# Reading a nanobody interface, swap by swap

The target is a BlaI/MecI/CopY family transcriptional regulator from Parvularcula: MQSDPSETELRLLKVLWPEGRLSAREIHDAAAVDTGWSFSTTRKTLERMEAKGLIAAEPLHGIKTFVPLRSKLDVVGGLVTRFARNVLDLDGPLPAAAFTGSRLLDEGEAEELEQLLRDLSEGEGDA

The starting binder is a nanobody: DVQLVESGGGLVQPGGSLRLSCAASESTIRFFSIAWYRQGPGEQRELVAVINSTDYTKYADSVKGRFTISRDNAKNMVYLLMSNLRPEDTAVYYCNRDLSGPWGQGTQVTVSS

The site combines target helices, strands and loops. The binder's CDR1 meets helical Leu73, Asp74, Glu112 and Leu116, CDR2 covers Ala56, Glu58, Val67 and Leu69, and CDR3 reaches Arg70 and Ser71. Numbering runs sequentially along each chain, without an antibody scheme.

All structures and outcomes here are computed, and none has been measured. Each variant is made from, and compared with, the best design so far, called the baseline.

## Y56V

Does predicted binding go up, go down or stay flat after Y56V?

Result: Sharply down. In CDR2, Tyr56 lies against target Ala56, Glu58, Val67 and Leu69 and hydrogen-bonds to Glu58. The valine variant cannot be placed reliably, plausibly because it lacks both the broad ring and the hydroxyl.

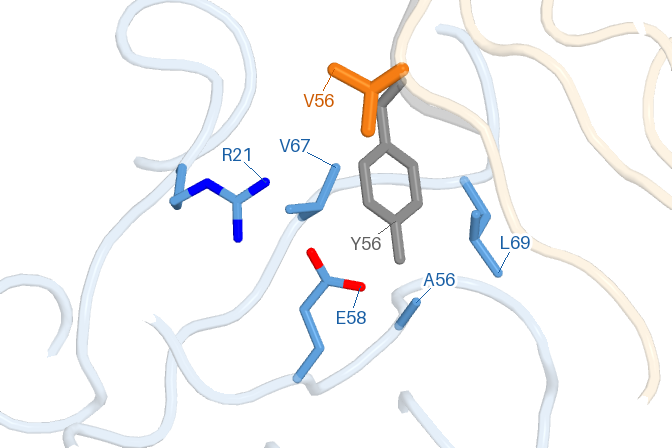
Y56V overlaid on the baseline pose, with the old side chain gray, the new one orange, and target residues including Glu58 and Val67 blue. In every panel, a dashed line is a polar contact in that particular model; the text goes by what most predictions agree on, which may be fewer bonds.

## D98Y

Should D98Y raise or lower predicted binding?

Result: Raise it, making this the baseline. In CDR3, Asp98 hydrogen-bonds to target Arg70 and Ser71 but sits near the likewise negative Asp74. Tyrosine instead rests on target Gly53 and Leu69, and the binder shifts, its Phe31 backbone now bonding to target Ser71. Relieved repulsion and new packing may both contribute.

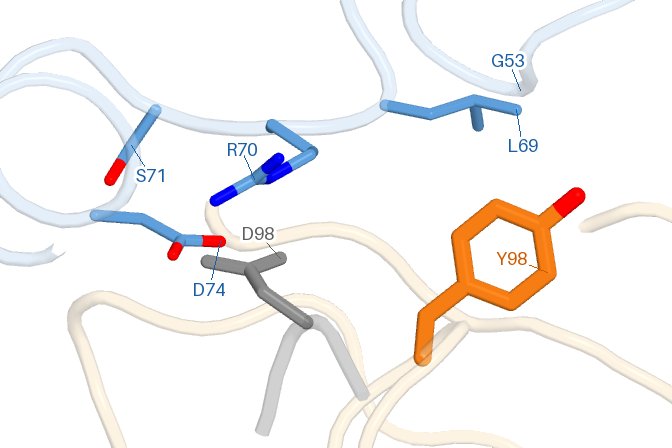
D98Y with target Gly53, Leu69 and Asp74.

## N52T+G101E

Is N52T+G101E good or bad news for binding?

Result: Good news in the prediction, and both swaps carry forward. In CDR2, Thr52 keeps asparagine's contact with target Leu69 but loses its hydrogen bond to the Pro68 backbone. CDR3 position 101 has no stable contact either way, while binder Thr28 gains target Gln115. Neither swap can be credited alone.

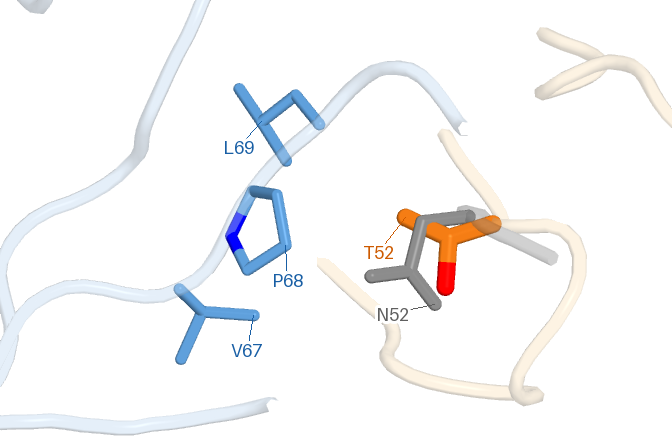
N52T with target Val67, Pro68 and Leu69.

## L99Y

Does L99Y help or hurt modelled binding?

Result: It hurts greatly. CDR3's Leu99 only grazes target Lys52 and Gly53, whereas tyrosine presses against both and hydrogen-bonds to the Gly53 backbone. These added contacts do not explain the loss.

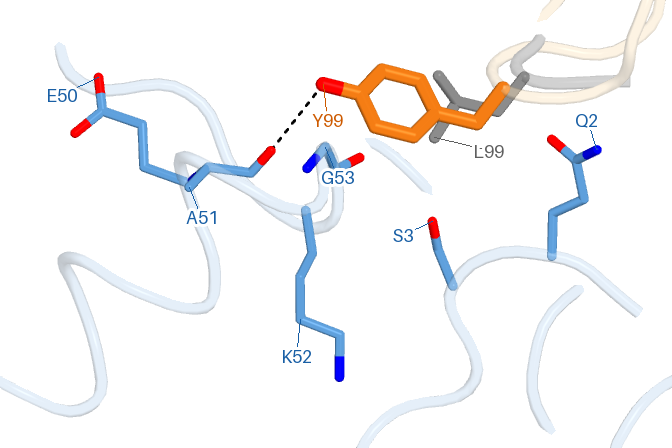
L99Y with target Lys52 and Gly53.

## Y98D

Would the nanobody bind better or worse after Y98D?

Result: Far worse, by prediction. Restoring aspartate removes the binder ring that rests on target Gly53 and Leu69, and no dependable arrangement emerges. Tyr98 evidently still matters alongside N52T+G101E.

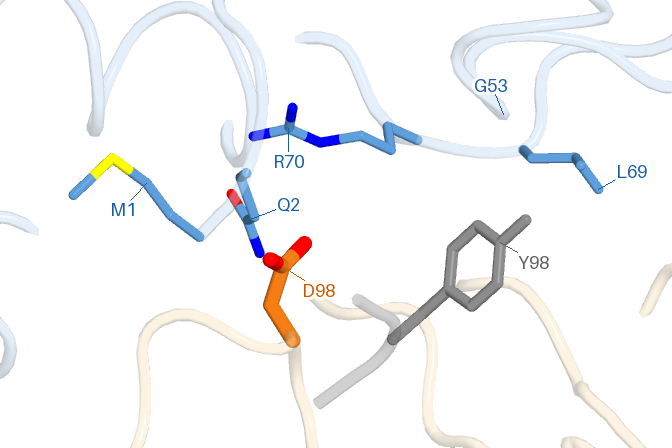
Y98D overlaid on the baseline pose, with target Gly53, Leu69 and Arg70.

## T28I+Y98L

Up, down or flat: where does computed binding go after T28I+Y98L?

Result: Down. In CDR1, Ile28 reaches target Leu120 but loses threonine's Gln115 contact and hydrogen bond to Asp119. Binder Leu98 keeps target Leu69, loses Gly53 and makes a backbone hydrogen bond to Gln2. Binder Asp1 and Glu26 also release target Asp119. Either swap could be responsible.

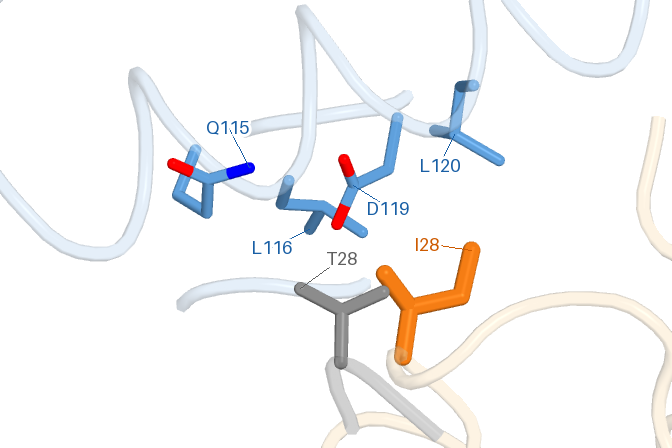
T28I with target Gln115, Asp119 and Leu120.

## F31P+Y56P+S100G

Is F31P+Y56P+S100G expected to raise or lower binding?

Result: Lower it severely. The complex becomes uncertain. The binder gives up Phe31's ring against target Leu73, Glu112 and Leu116, plus Tyr56's against the strands; its Ser100 has no lasting contact to lose. Prolines may also distort the loops, but the effects cannot be separated.

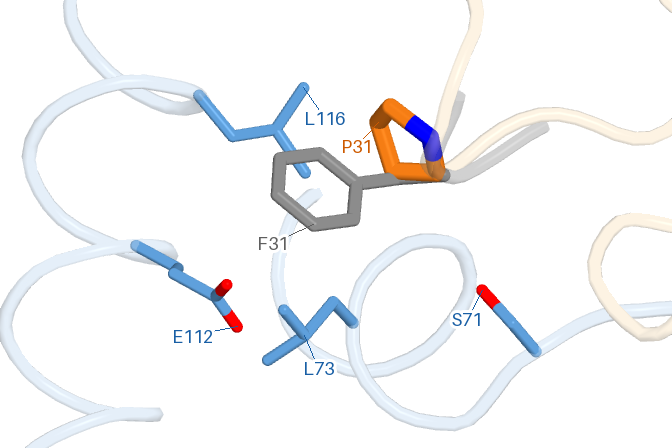
F31P overlaid on the baseline pose, with target Leu73, Glu112 and Leu116.

## F31Y

Does F31Y bring good or bad news for predicted binding?

Result: Neither, so the baseline stands. Like phenylalanine, binder Tyr31 lies against target Leu73, Glu112 and Leu116 and bonds through its backbone to Ser71. The added hydroxyl finds no target partner.

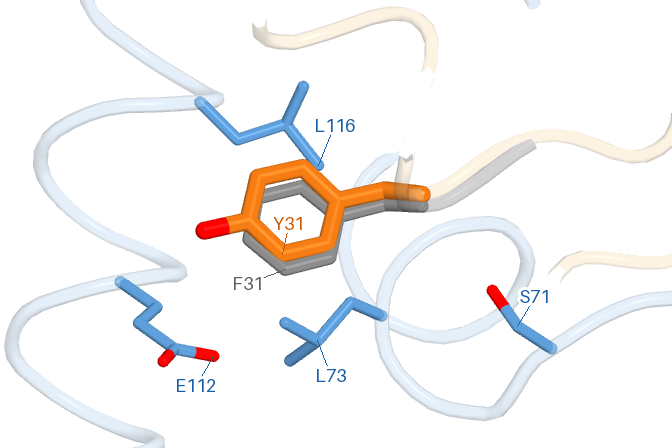
F31Y with target Ser71, Leu73, Glu112 and Leu116.

## F31H

Does F31H hurt or help computed binding?

Result: It helps, and joins the baseline. Binder His31 retains target Ser71, Leu73 and Leu116 and now hydrogen-bonds to Glu112, while binder Phe32 gains target Leu120. A ring nitrogen seems better placed for that carboxylate than tyrosine's hydroxyl.

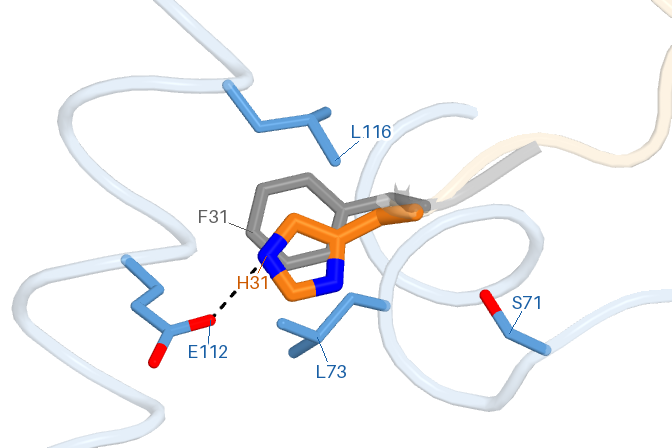
F31H with target Ser71, Leu73, Glu112 and Leu116.

## Y56Q

Is binding predicted to be better or worse after Y56Q?

Result: Much worse. No trustworthy placement is found. Glutamine could in principle hydrogen-bond to target Glu58, so its failure alongside valine's suggests that the binder needs Tyr56's flat ring across target Ala56, Val67 and Leu69.

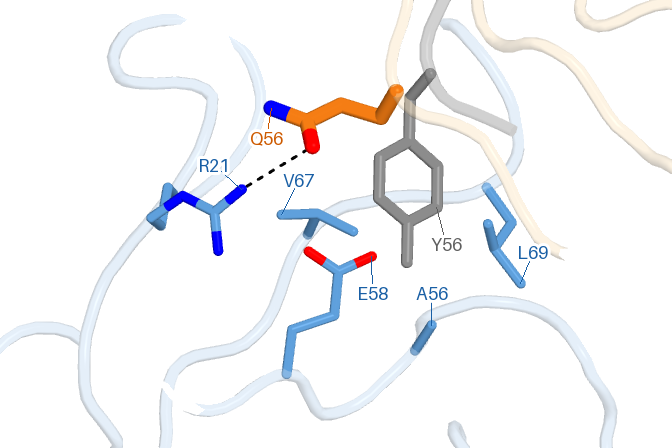
Y56Q overlaid on the baseline pose, with target Ala56, Glu58, Val67 and Leu69.

## S53W

Is modelled binding up, down or flat after S53W?

Result: Flat, and the swap is dropped. CDR2's Ser53 just brushes target Ser71, while tryptophan spreads along the target loop from Pro68 to Ser71. Covering more surface brings no evident benefit here.

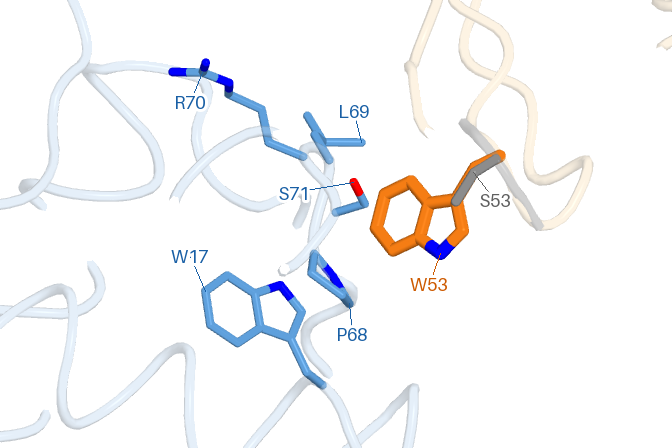
S53W with target Trp17 and Pro68 through Ser71.

## S100D

Would you expect S100D to raise or lower binding?

Result: It lowers predicted binding steeply. CDR3's Ser100 skims target Gln2, and aspartate skims Met1, while binder Leu99 settles against target Gly53. Such small contact changes leave the drop unexplained.

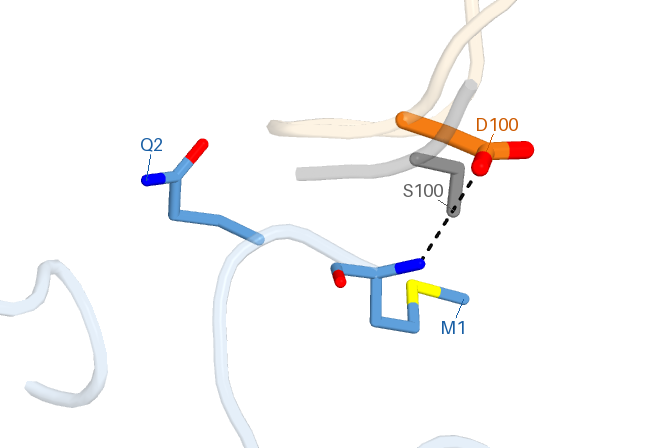
S100D with target Met1 and Gln2.

## T52R+L99T

Is T52R+L99T good or bad news for modelled binding?

Result: Very bad news. In the baseline, Thr52 rests on target Leu69 and the binder's Leu99 makes only glancing contacts; the variant has no reliable fit. A long, charged arginine may be hard to accommodate there, though L99T could also contribute.

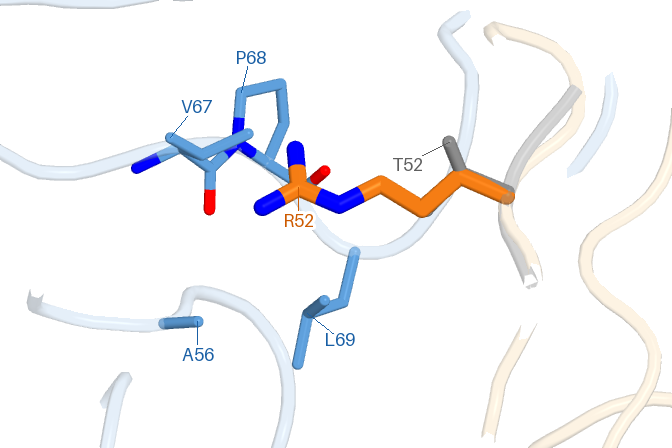
T52R overlaid on the baseline pose, with target Val67, Pro68 and Leu69.

## T52S

Does T52S help or hurt predicted binding?

Result: Neither, so threonine stays. Lacking the methyl group, binder Ser52 leaves target Leu69 and only brushes Pro68. CDR1 also loses contacts with target Leu116 and Leu120, apparently at little cost.

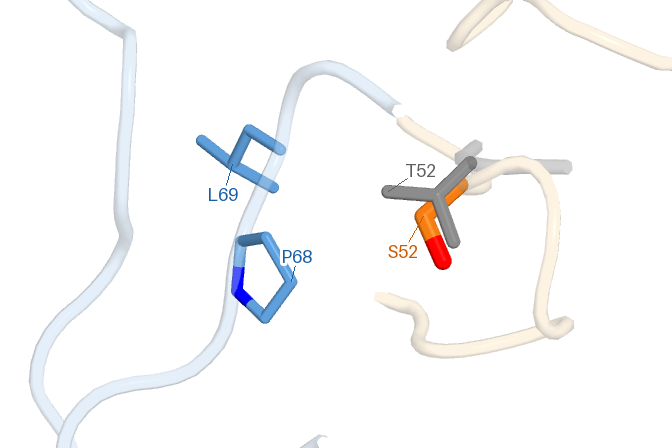
T52S with target Pro68 and Leu69.

## S27R+T28I+S53T

Would the nanobody bind better or worse after S27R+T28I+S53T?

Result: Better, by prediction, and all three enter the baseline. In CDR1, Ser27 contacts target Asp119, whereas Arg27 forms salt bridges with target Glu112 and Asp119 and lies along Gln115 and Leu116. Binder positions 28 and 53 touch only lightly before and after. Arginine looks the likeliest contributor, though this variant does not isolate it.

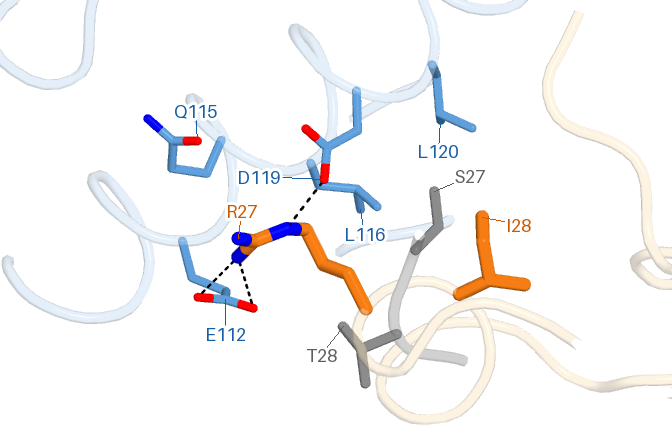
S27R+T28I, with the old binder overlaid on the new pose, beside target Glu112, Asp119 and Leu120.

## R27Q+Y56N+R97L

Does computed binding rise, fall or hold after R27Q+Y56N+R97L?

Result: It falls a long way. The binder cannot be positioned with confidence. It loses Arg27's charge and Tyr56's ring, along with CDR3's Arg97, which merely grazes target Leu120. This fits the other Tyr56 replacements, but the blame may be shared.

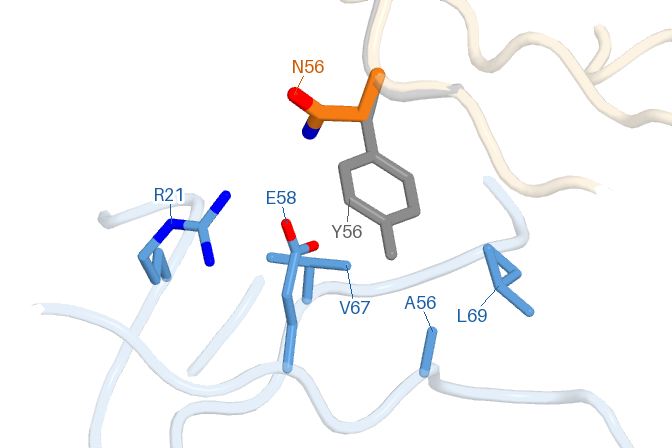
Y56N overlaid on the baseline pose, with target Glu58, Val67 and Leu69.

## R27S

Should R27S raise or lower predicted binding?

Result: Lower it. Binder Ser27 holds no stable contact, the salt bridges to target Glu112 and Asp119 vanish, and binder His31 loses target Leu73. Because T28I and S53T remain, this reversal isolates a contribution from arginine.

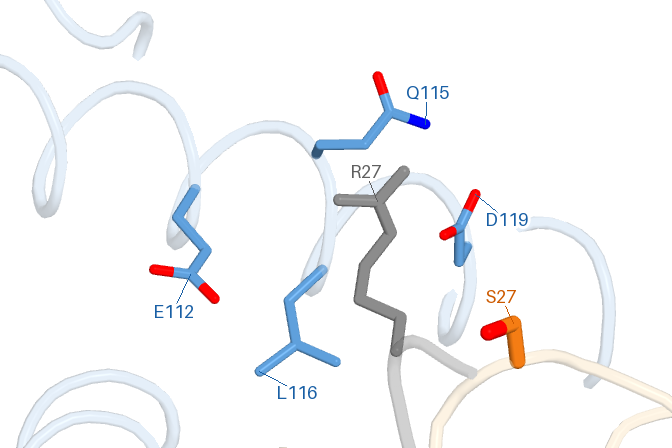
R27S with target Glu112, Gln115, Leu116 and Asp119.

## What this target wants

The best design carries S27R+T28I+F31H+N52T+S53T+D98Y+G101E: DVQLVESGGGLVQPGGSLRLSCAASERIIRHFSIAWYRQGPGEQRELVAVITTTDYTKYADSVKGRFTISRDNAKNMVYLLMSNLRPEDTAVYYCNRYLSEPWGQGTQVTVSS

It is predicted to bind far better than the start, with a confidently modelled interface.

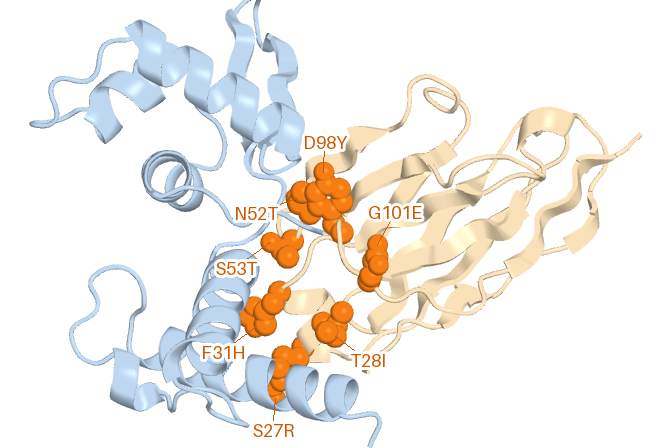
The final complex, with the target pale blue, the binder pale orange and side chains that differ from the start as orange spheres.

In CDR1, the predictions favor positive charge and hydrogen bonding beside nonpolar packing. Arg27 bridges target Glu112 and Asp119, and binder Arg30 and His31 also engage that glutamate. The rings of binder His31 and Phe32 together cover target Leu73, Leu116 and Leu120.

Around target Leu69, they favor tyrosines at binder positions 56 and 98, each combining packing with a hydrogen bond, to target Glu58 and the Gly53 backbone respectively. Binder Ser33 bonds to the target's Leu69 backbone, and a small threonine or serine suits binder position 52.

They disfavor replacing binder Tyr56, placing aspartate at 98 or 100, and putting tyrosine at 99. Extra contact alone, as with S53W, does not ensure better predicted binding.